The target was the receiver domain of a putative signal transduction response regulator from Nitrososphaeria.

Target sequence: MRLDSVLSDQTKNTSSNNNQNRLMIVDDETDLLFVYKKALELTGMEIFTFDSPDLAFKEFIENSEKYSLLLTDMRMPSMNGYELINKVKAIRPEIKIILISAYNITQDEINRNLDPTSKIDGLICKPIGLERLREIINECLIMNN

Starting minibinder: MTKKEVLDELLEIVKDFFKEHGPSASVAIKAIKTHFGKEAAKEFEKIIKGKELNEEILEESFDELWERQIKPNQ

The predicted pose of the binder on its target:
Amino acid sequence: MRLDSVLSDQTKNTSSNNNQNRLMIVDDETDLLFVYKKALELTGMEIFTFDSPDLAFKEFIENSEKYSLLLTDMRMPSMNGYELINKVKAIRPEIKIILISAYNITQDEINRNLDPTSKIDGLICKPIGLERLREIINECLIMNN
Amino acid sequence: MTKKEVLDELLEIVKDFFKEHGPSASVAIKAIKTHFGKEAAKEFEKIIKGKELNEEILEESFDELWERQIKPNQ
């Protein structure tokens, strides 16, 4: 499968000038990031982890076109997952989003917290097995990229 | 992958953490809670209570967790 996403600075590019599939993972629990990174390296994606949603967003601002998927925890200090999703989607609406939560999030909560144009591609309630997490990520990346 | 194979994968990841950063009960407990749930994590806490974690004890404790909690509840 080919992923076609690159902003051209001039005339030389083709529809196939992708760099890498980067996955951004944001979770304030640093130890979990280690586990996620190790488990998800098996997918062949380039994994970038952040224990600060503010630092994740700063990275995203400078490199948004290189990322195909954001995997974010919902509850984090300073900026929760909804806020991060809204900010990221405002810059790159086509990025795929997976939100992970310790509890079942209702549609009413999503409606109250996400901008109308901020669509989530996967919503995961913990616990989630590593194989199932990889399956969900692969399914998101295969769809209309 | 079976649940046993997933647990074995998690064990190897936590062992890698121990090699890179030193032993941590917190990492093991959090990883188990996130990927196998709260009841598995509570049982693991009981299994390791009073133990000085290293890779060998970690492996034995994961095996005990499988037999006592995960295998019977799948």

Every structure and outcome here reflects how a prediction model saw the interface, and none was measured in a lab.

In step 1, V27→F + A31→E, both in the binder's second helix, was expected to raise affinity for the target. V27 had rested against target D31, and the larger phenylalanine reached V35 as well. A31 had only grazed target L32 and V35, whereas the glutamate lay against V35. Binder D16 also gained a salt bridge with target K38, while a few contacts elsewhere slipped. Fuller cover of the nonpolar V35 was a plausible benefit, though this step could not separate the edits. Both entered the working design.

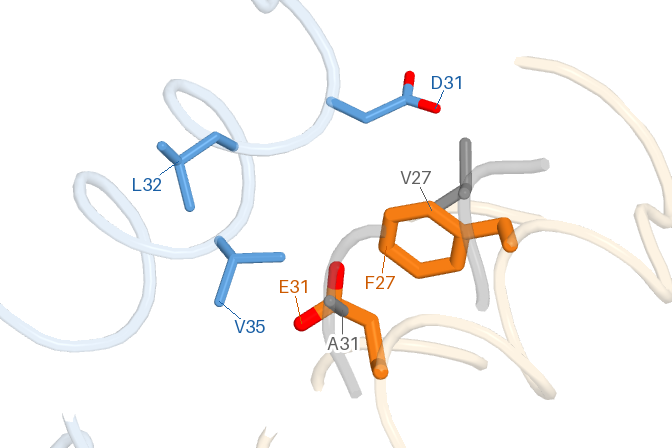
V27→F + A31→E beside target D31, L32 and V35, with old side chains in gray, new ones in orange and target residues in blue. Each close-up shows one of several predicted models, with close polar atoms joined by dashes; only those that persist from model to model count as bonds in the text.

In step 2, predicted binding strength for the V6→E + F17→Y variant, altered in the first helix, was higher than for the working design. Position 6 had no consistent contact with the target as either residue. Tyrosine at 17 kept the phenylalanine's packing against target D31 and F34 and added a hydrogen bond to D31. A hydroxyl suits a ring lying beside a carboxylate, but E6 may have contributed too. Both edits were carried forward.

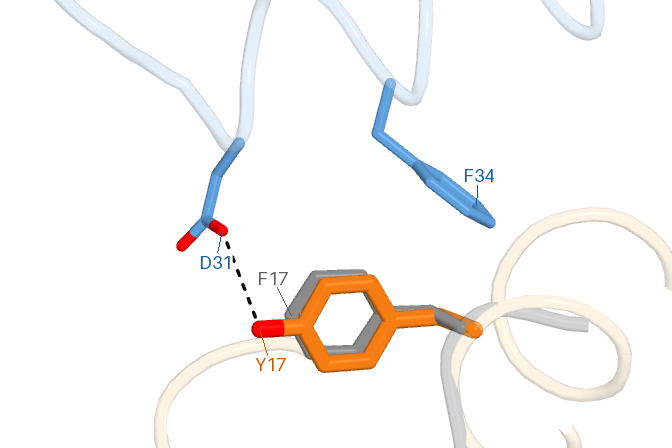
F17→Y with target D31 and F34.

In step 3, adding M1→L + E9→T to the binder was predicted to make binding much weaker. At the N-terminus, leucine lay against target E131 just as methionine had. In the first helix, E9 had formed a salt bridge with target R134, and the short, neutral threonine only brushed L42, L130 and R134. Losing that charge pair was the likelier cause. Neither edit was kept.

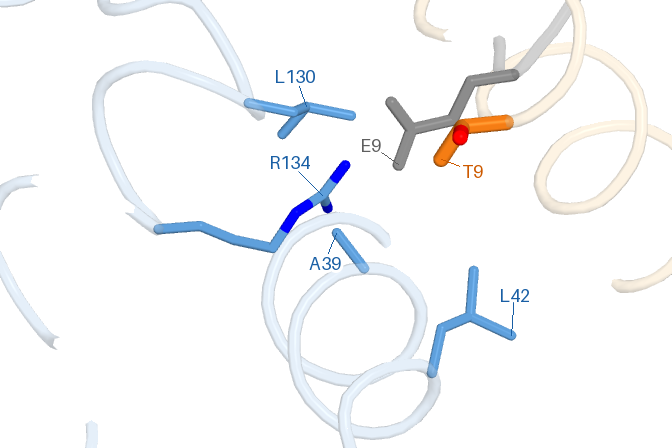
E9→T near target L42, L130 and R134.

In step 4, modelled binding after H21→Y + F27→Y moved sharply downward from the working design. H21, in the first helix, had leaned on target F34, and F27 had covered D31 and V35. The variant could not be placed on the target with confidence, so there were no new contacts to read. Either bulkier ring might have crowded the site, and both edits were dropped.

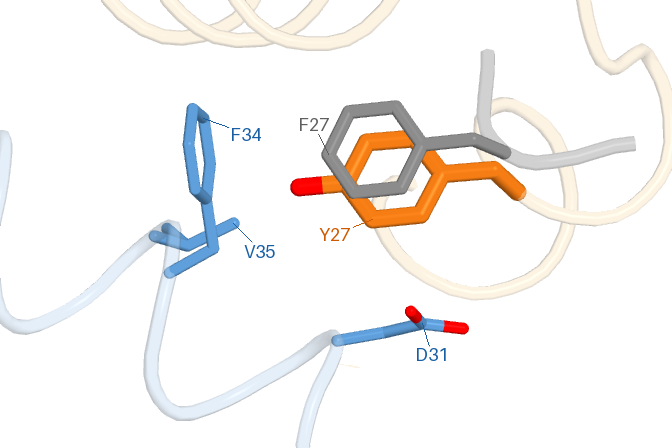
F27→Y with target D31, F34 and V35.

In step 5, F27→H + K30→L, in the second helix, was expected to lower affinity greatly. Histidine at 27 still met target D31 but no longer V35. K30 had made no lasting contact in the working design, and its leucine replacement settled against target E29 and L32. Binder D16 meanwhile lost its hold on target K38. The smaller, more polar ring may have covered V35 poorly, and the leucine put a nonpolar group beside an acid. The pair was discarded.

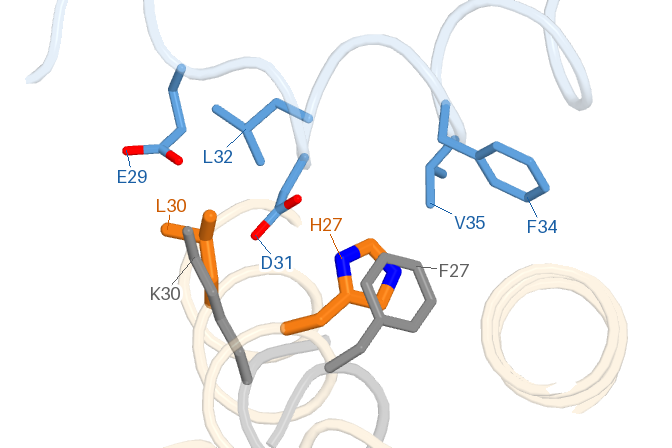
F27→H + K30→L among target E29, D31, L32 and V35.

In step 6, computed binding strength for the D16→V + H35→L variant was far lower than for the working design. In the first helix, D16 had packed against target F34 and K38 and paired with the lysine's charge, whereas valine scarcely reached either residue. In the second helix, leucine at 35 touched target L130 as histidine had. The visible loss was therefore at 16, although the leucine could have shared the blame. The working design stayed as it was.

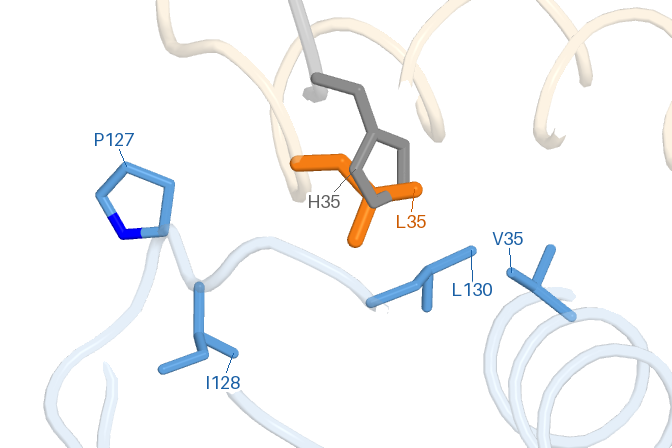
H35→L near target V35, I128 and L130.

In step 7, adding T34→N to the binder's second helix was predicted to weaken binding severely. The threonine had only skimmed target P127. With asparagine, the backbone formed a hydrogen bond to that of target I128, as it had with threonine in the starting design. A few contacts appeared elsewhere, and binder D16 stopped packing against target K38. These shifts did not account for so large a drop. T34 was retained.

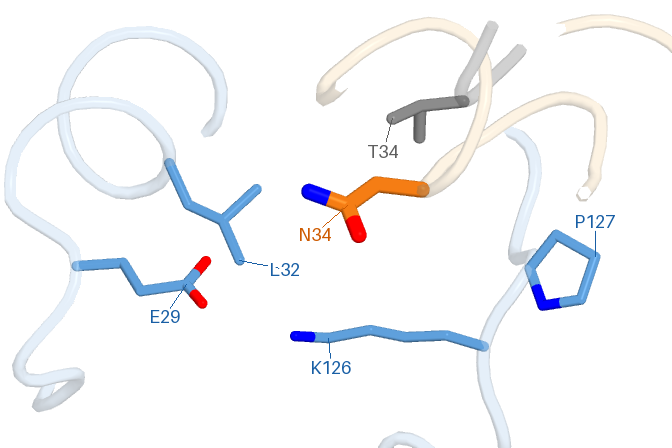
T34→N near target L32, K126 and P127.

In step 8, modelled binding after E9→I + F27→R fell far below that of the working design. The edits removed the acid that paired with target R134 and put a flexible, charged chain where a ring had covered D31 and V35. No reliable bound arrangement emerged, so there was no sign that arginine could exploit the nearby D31. Either change could have been responsible, and neither was adopted.

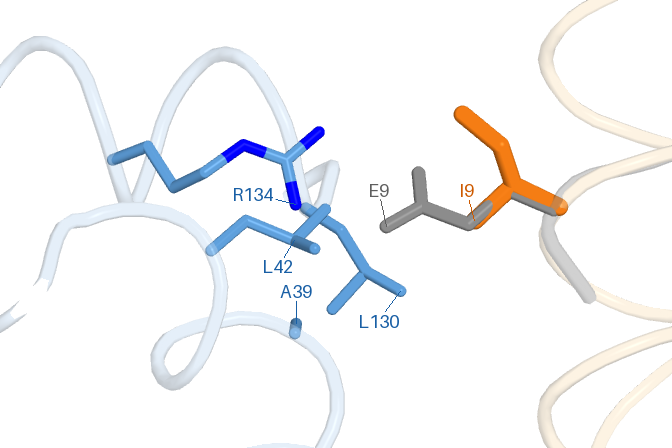
E9→I, with the variant laid onto the earlier design's pose, near target L42, L130 and R134.

In step 9, D16→E in the first helix was expected to leave affinity about intact. Like aspartate, glutamate packed against target F34 and K38 and formed the salt bridge with K38. The position apparently had room for an extra methylene when the charge was preserved. With no clear gain, D16 remained.

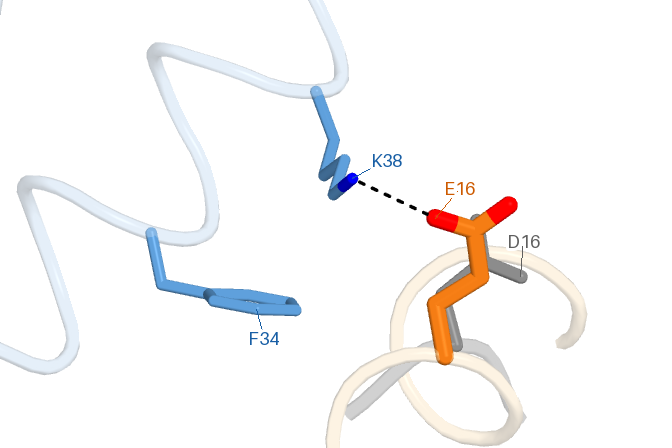
D16→E with target F34 and K38.

In step 10, predicted binding strength for the D16→N + F27→V variant was much lower than for the working design. Asparagine, similar to aspartate in size but uncharged, lost target K38 and only grazed F34. Valine, the original residue at 27, touched D31 without reaching V35. Both losses plausibly mattered, and new nonpolar contacts from binder L10 and I13 evidently did not make up for them. The edits were set aside.

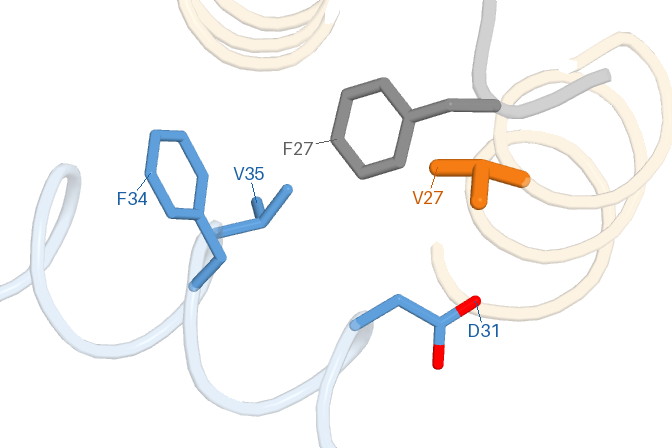
F27→V with target D31, F34 and V35.

In step 11, adding Y17→H + E20→K to the first helix was predicted to make binding far weaker. Y17 had hydrogen-bonded to target D31 and packed against D31 and F34, while E20 had rested on F34 and formed a salt bridge with K38. The model found no convincing placement for the variant. Repulsion between the new lysine and target K38 was a reasonable guess, but the histidine's part was unknown. Neither edit was carried forward.

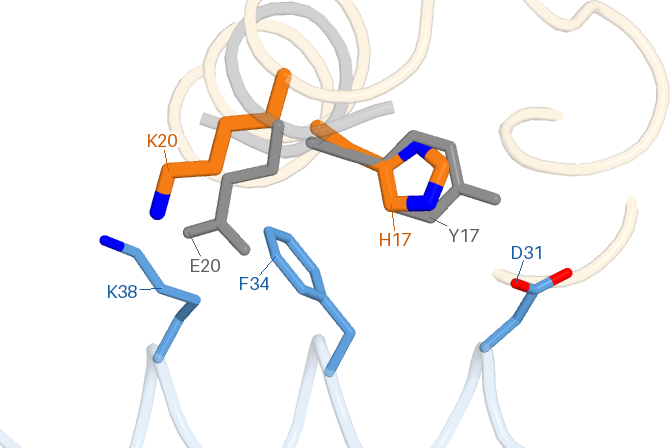
Y17→H + E20→K with target D31, F34 and K38.

In step 12, modelled binding after E31→A, which restored the starting residue in the second helix, moved upward from the working design. Glutamate had lain against target V35, which alanine hardly reached. Around it, binder I13 gained target A39, F27 gained F34 and T34 gained L32, while D16 and Y17 gave up some packing. Removing a charge from a nonpolar patch may have let the helices seat better. This also suggested that F27 had supplied the gain in step 1. A31 joined the working design.

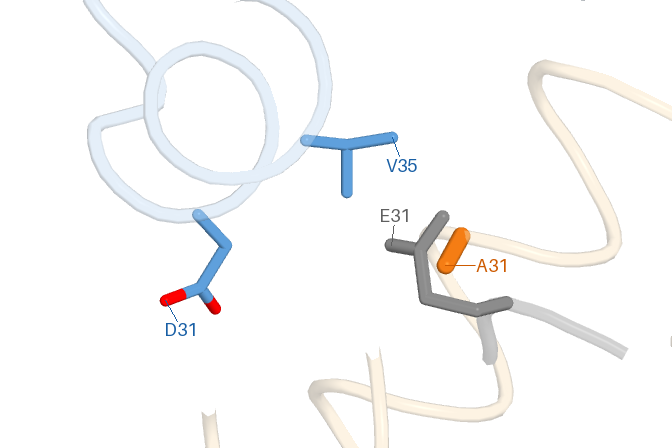
E31→A near target D31 and V35.

In step 13, E9→L in the first helix was expected to lower affinity substantially. Glutamate had both packed against target L130 and formed the salt bridge with R134, and leucine kept only the packing. As a lone edit, this was the clearest evidence that a nonpolar contact here could not stand in for the charge pair. E9 stayed.

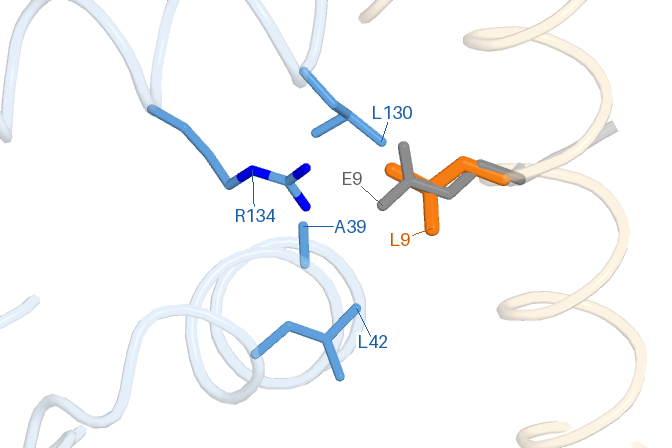
E9→L near target L42, L130 and R134.

In step 14, computed binding strength for the E60→K + D63→E variant was about level with the working design. Both positions lay in the fourth helix and had no regular contact with the target before or after, which probably explained why even a charge reversal made little difference. The edits were not kept.

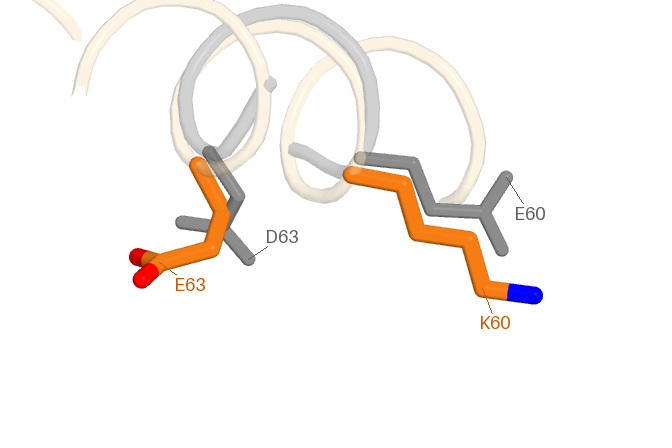
E60→K + D63→E, with no target residue close enough to be drawn.

In step 15, adding Y17→W + F36→Y to the binder was predicted to make binding weaker. Tryptophan kept the contact with target F34 but lost the hydrogen bond to D31. In the second helix, position 36 only brushed target P127 with either ring. Binder E20 lost its salt bridge with target K38 and F27 lost F34, although E6 gained hydrogen bonds to the backbone of target L130 and E131. The bulky indole may have displaced its neighbours around F34, but its effect was not isolated. The pair was dropped.

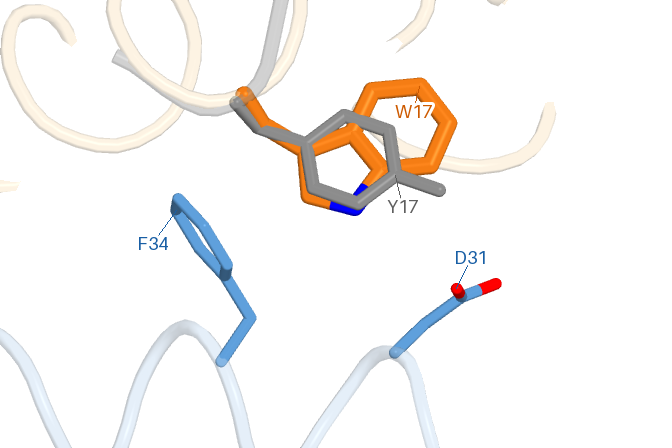
Y17→W with target D31 and F34.

In step 16, modelled binding after H35→L, this time alone, moved downward from the working design. From the second helix, histidine had packed against target V35, Y36 and L130 and hydrogen-bonded to the backbone of I128. Leucine kept only L130. The spot seemed to suit a flat ring that could also satisfy a backbone polar group, so H35 was retained.

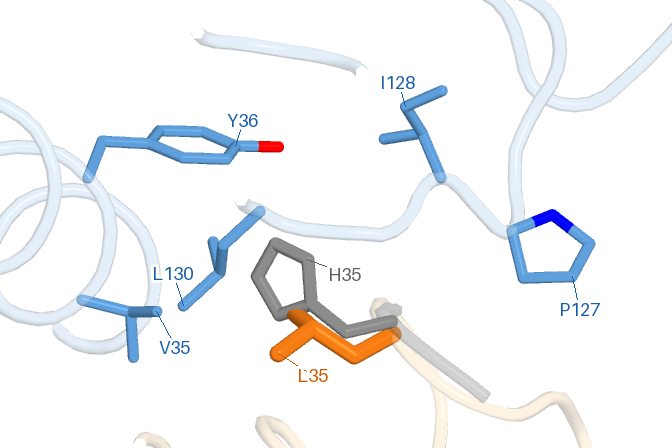
H35→L among target V35, Y36, I128 and L130.

In step 17, Y17→Q + K33→R was expected to leave affinity roughly unchanged. Glutamine still lay against target F34 but made no hydrogen bond to D31, which binder K30 now packed against. Position 33, in the second helix, only grazed target P127 with either basic residue. Unless the arginine compensated, the tyrosine's hydrogen bond was dispensable here, making bulk a likelier explanation for the tryptophan result. The working design was left unchanged.

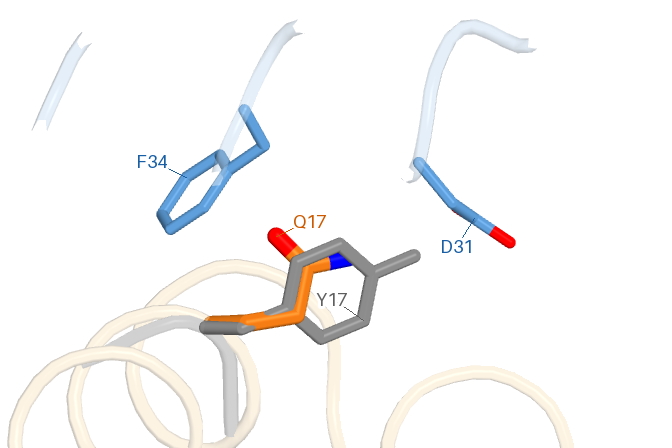
Y17→Q with target D31 and F34.

In step 18, predicted binding strength for the E9→M + E20→V variant was far lower than for the working design. Methionine packed against target L130 and R134 but could not form a salt bridge, and valine lost steady contact with both F34 and K38. The first helix thus gave up its charge pairs with R134 and K38 together, the probable reason for the drop. Neither edit was adopted.

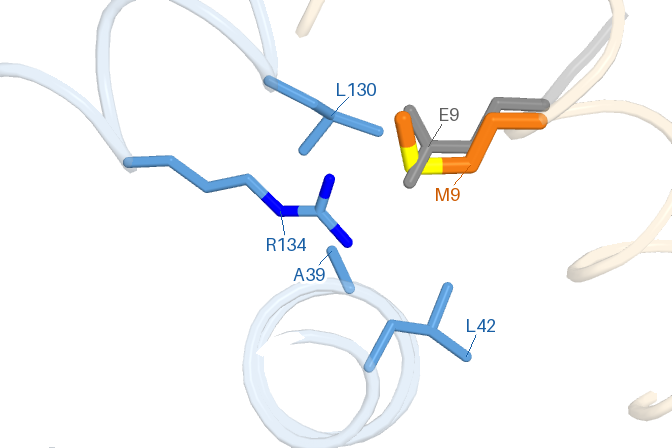
E9→M near target L42, L130 and R134.

The best design overall was the one from step 12, which differed from the start by V6→E + F17→Y + V27→F. It had a confidently modelled interface and was predicted to bind far better than the starting design.

Final sequence: MTKKEELDELLEIVKDYFKEHGPSASFAIKAIKTHFGKEAAKEFEKIIKGKELNEEILEESFDELWERQIKPNQ

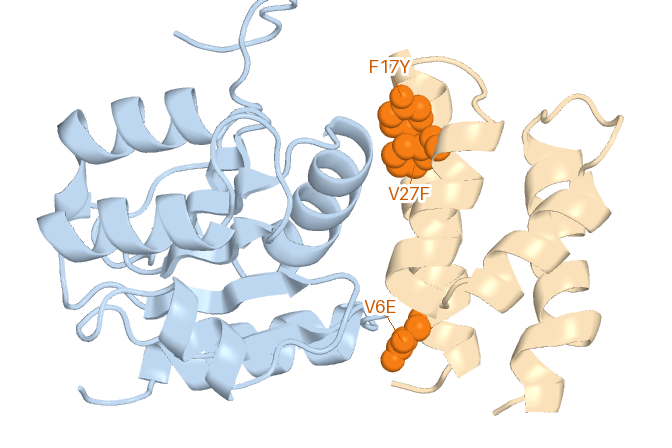
The whole final complex, with the target in pale blue, the binder in pale orange and the side chains that differ from the start as orange spheres.

The predictions favored a binder that covered the target's nonpolar patch around F34 and V35 and set acids against the basic residues nearby. Phenylalanine at binder position 27 spanned target D31, F34 and V35, and every variant that replaced it fared much worse, though always with a second edit. Binder I13, never varied, lay across target F34, V35, K38 and A39. At position 31, a small alanine was preferred to glutamate beside target V35.

Among the acids, binder E9 facing target R134 had the firmest support, since every uncharged replacement came with a large predicted loss. E20 facing target K38 also looked worth keeping, on the evidence of paired edits. Position 16 accepted aspartate or glutamate, and variants with a neutral residue there did poorly, although D16 rested only on target F34 in the final model.

Along the target loop around I128, the predictions favored binder H35 over leucine and T34 over asparagine. Position 17 did well with tyrosine against target F34 and D31 and appeared to tolerate glutamine, while variants carrying tryptophan or histidine did worse. The fourth-helix edits had little effect. The main things to avoid were trading interface acids for neutral or basic side chains, placing a charge against target V35, and giving up the phenylalanine that covered it.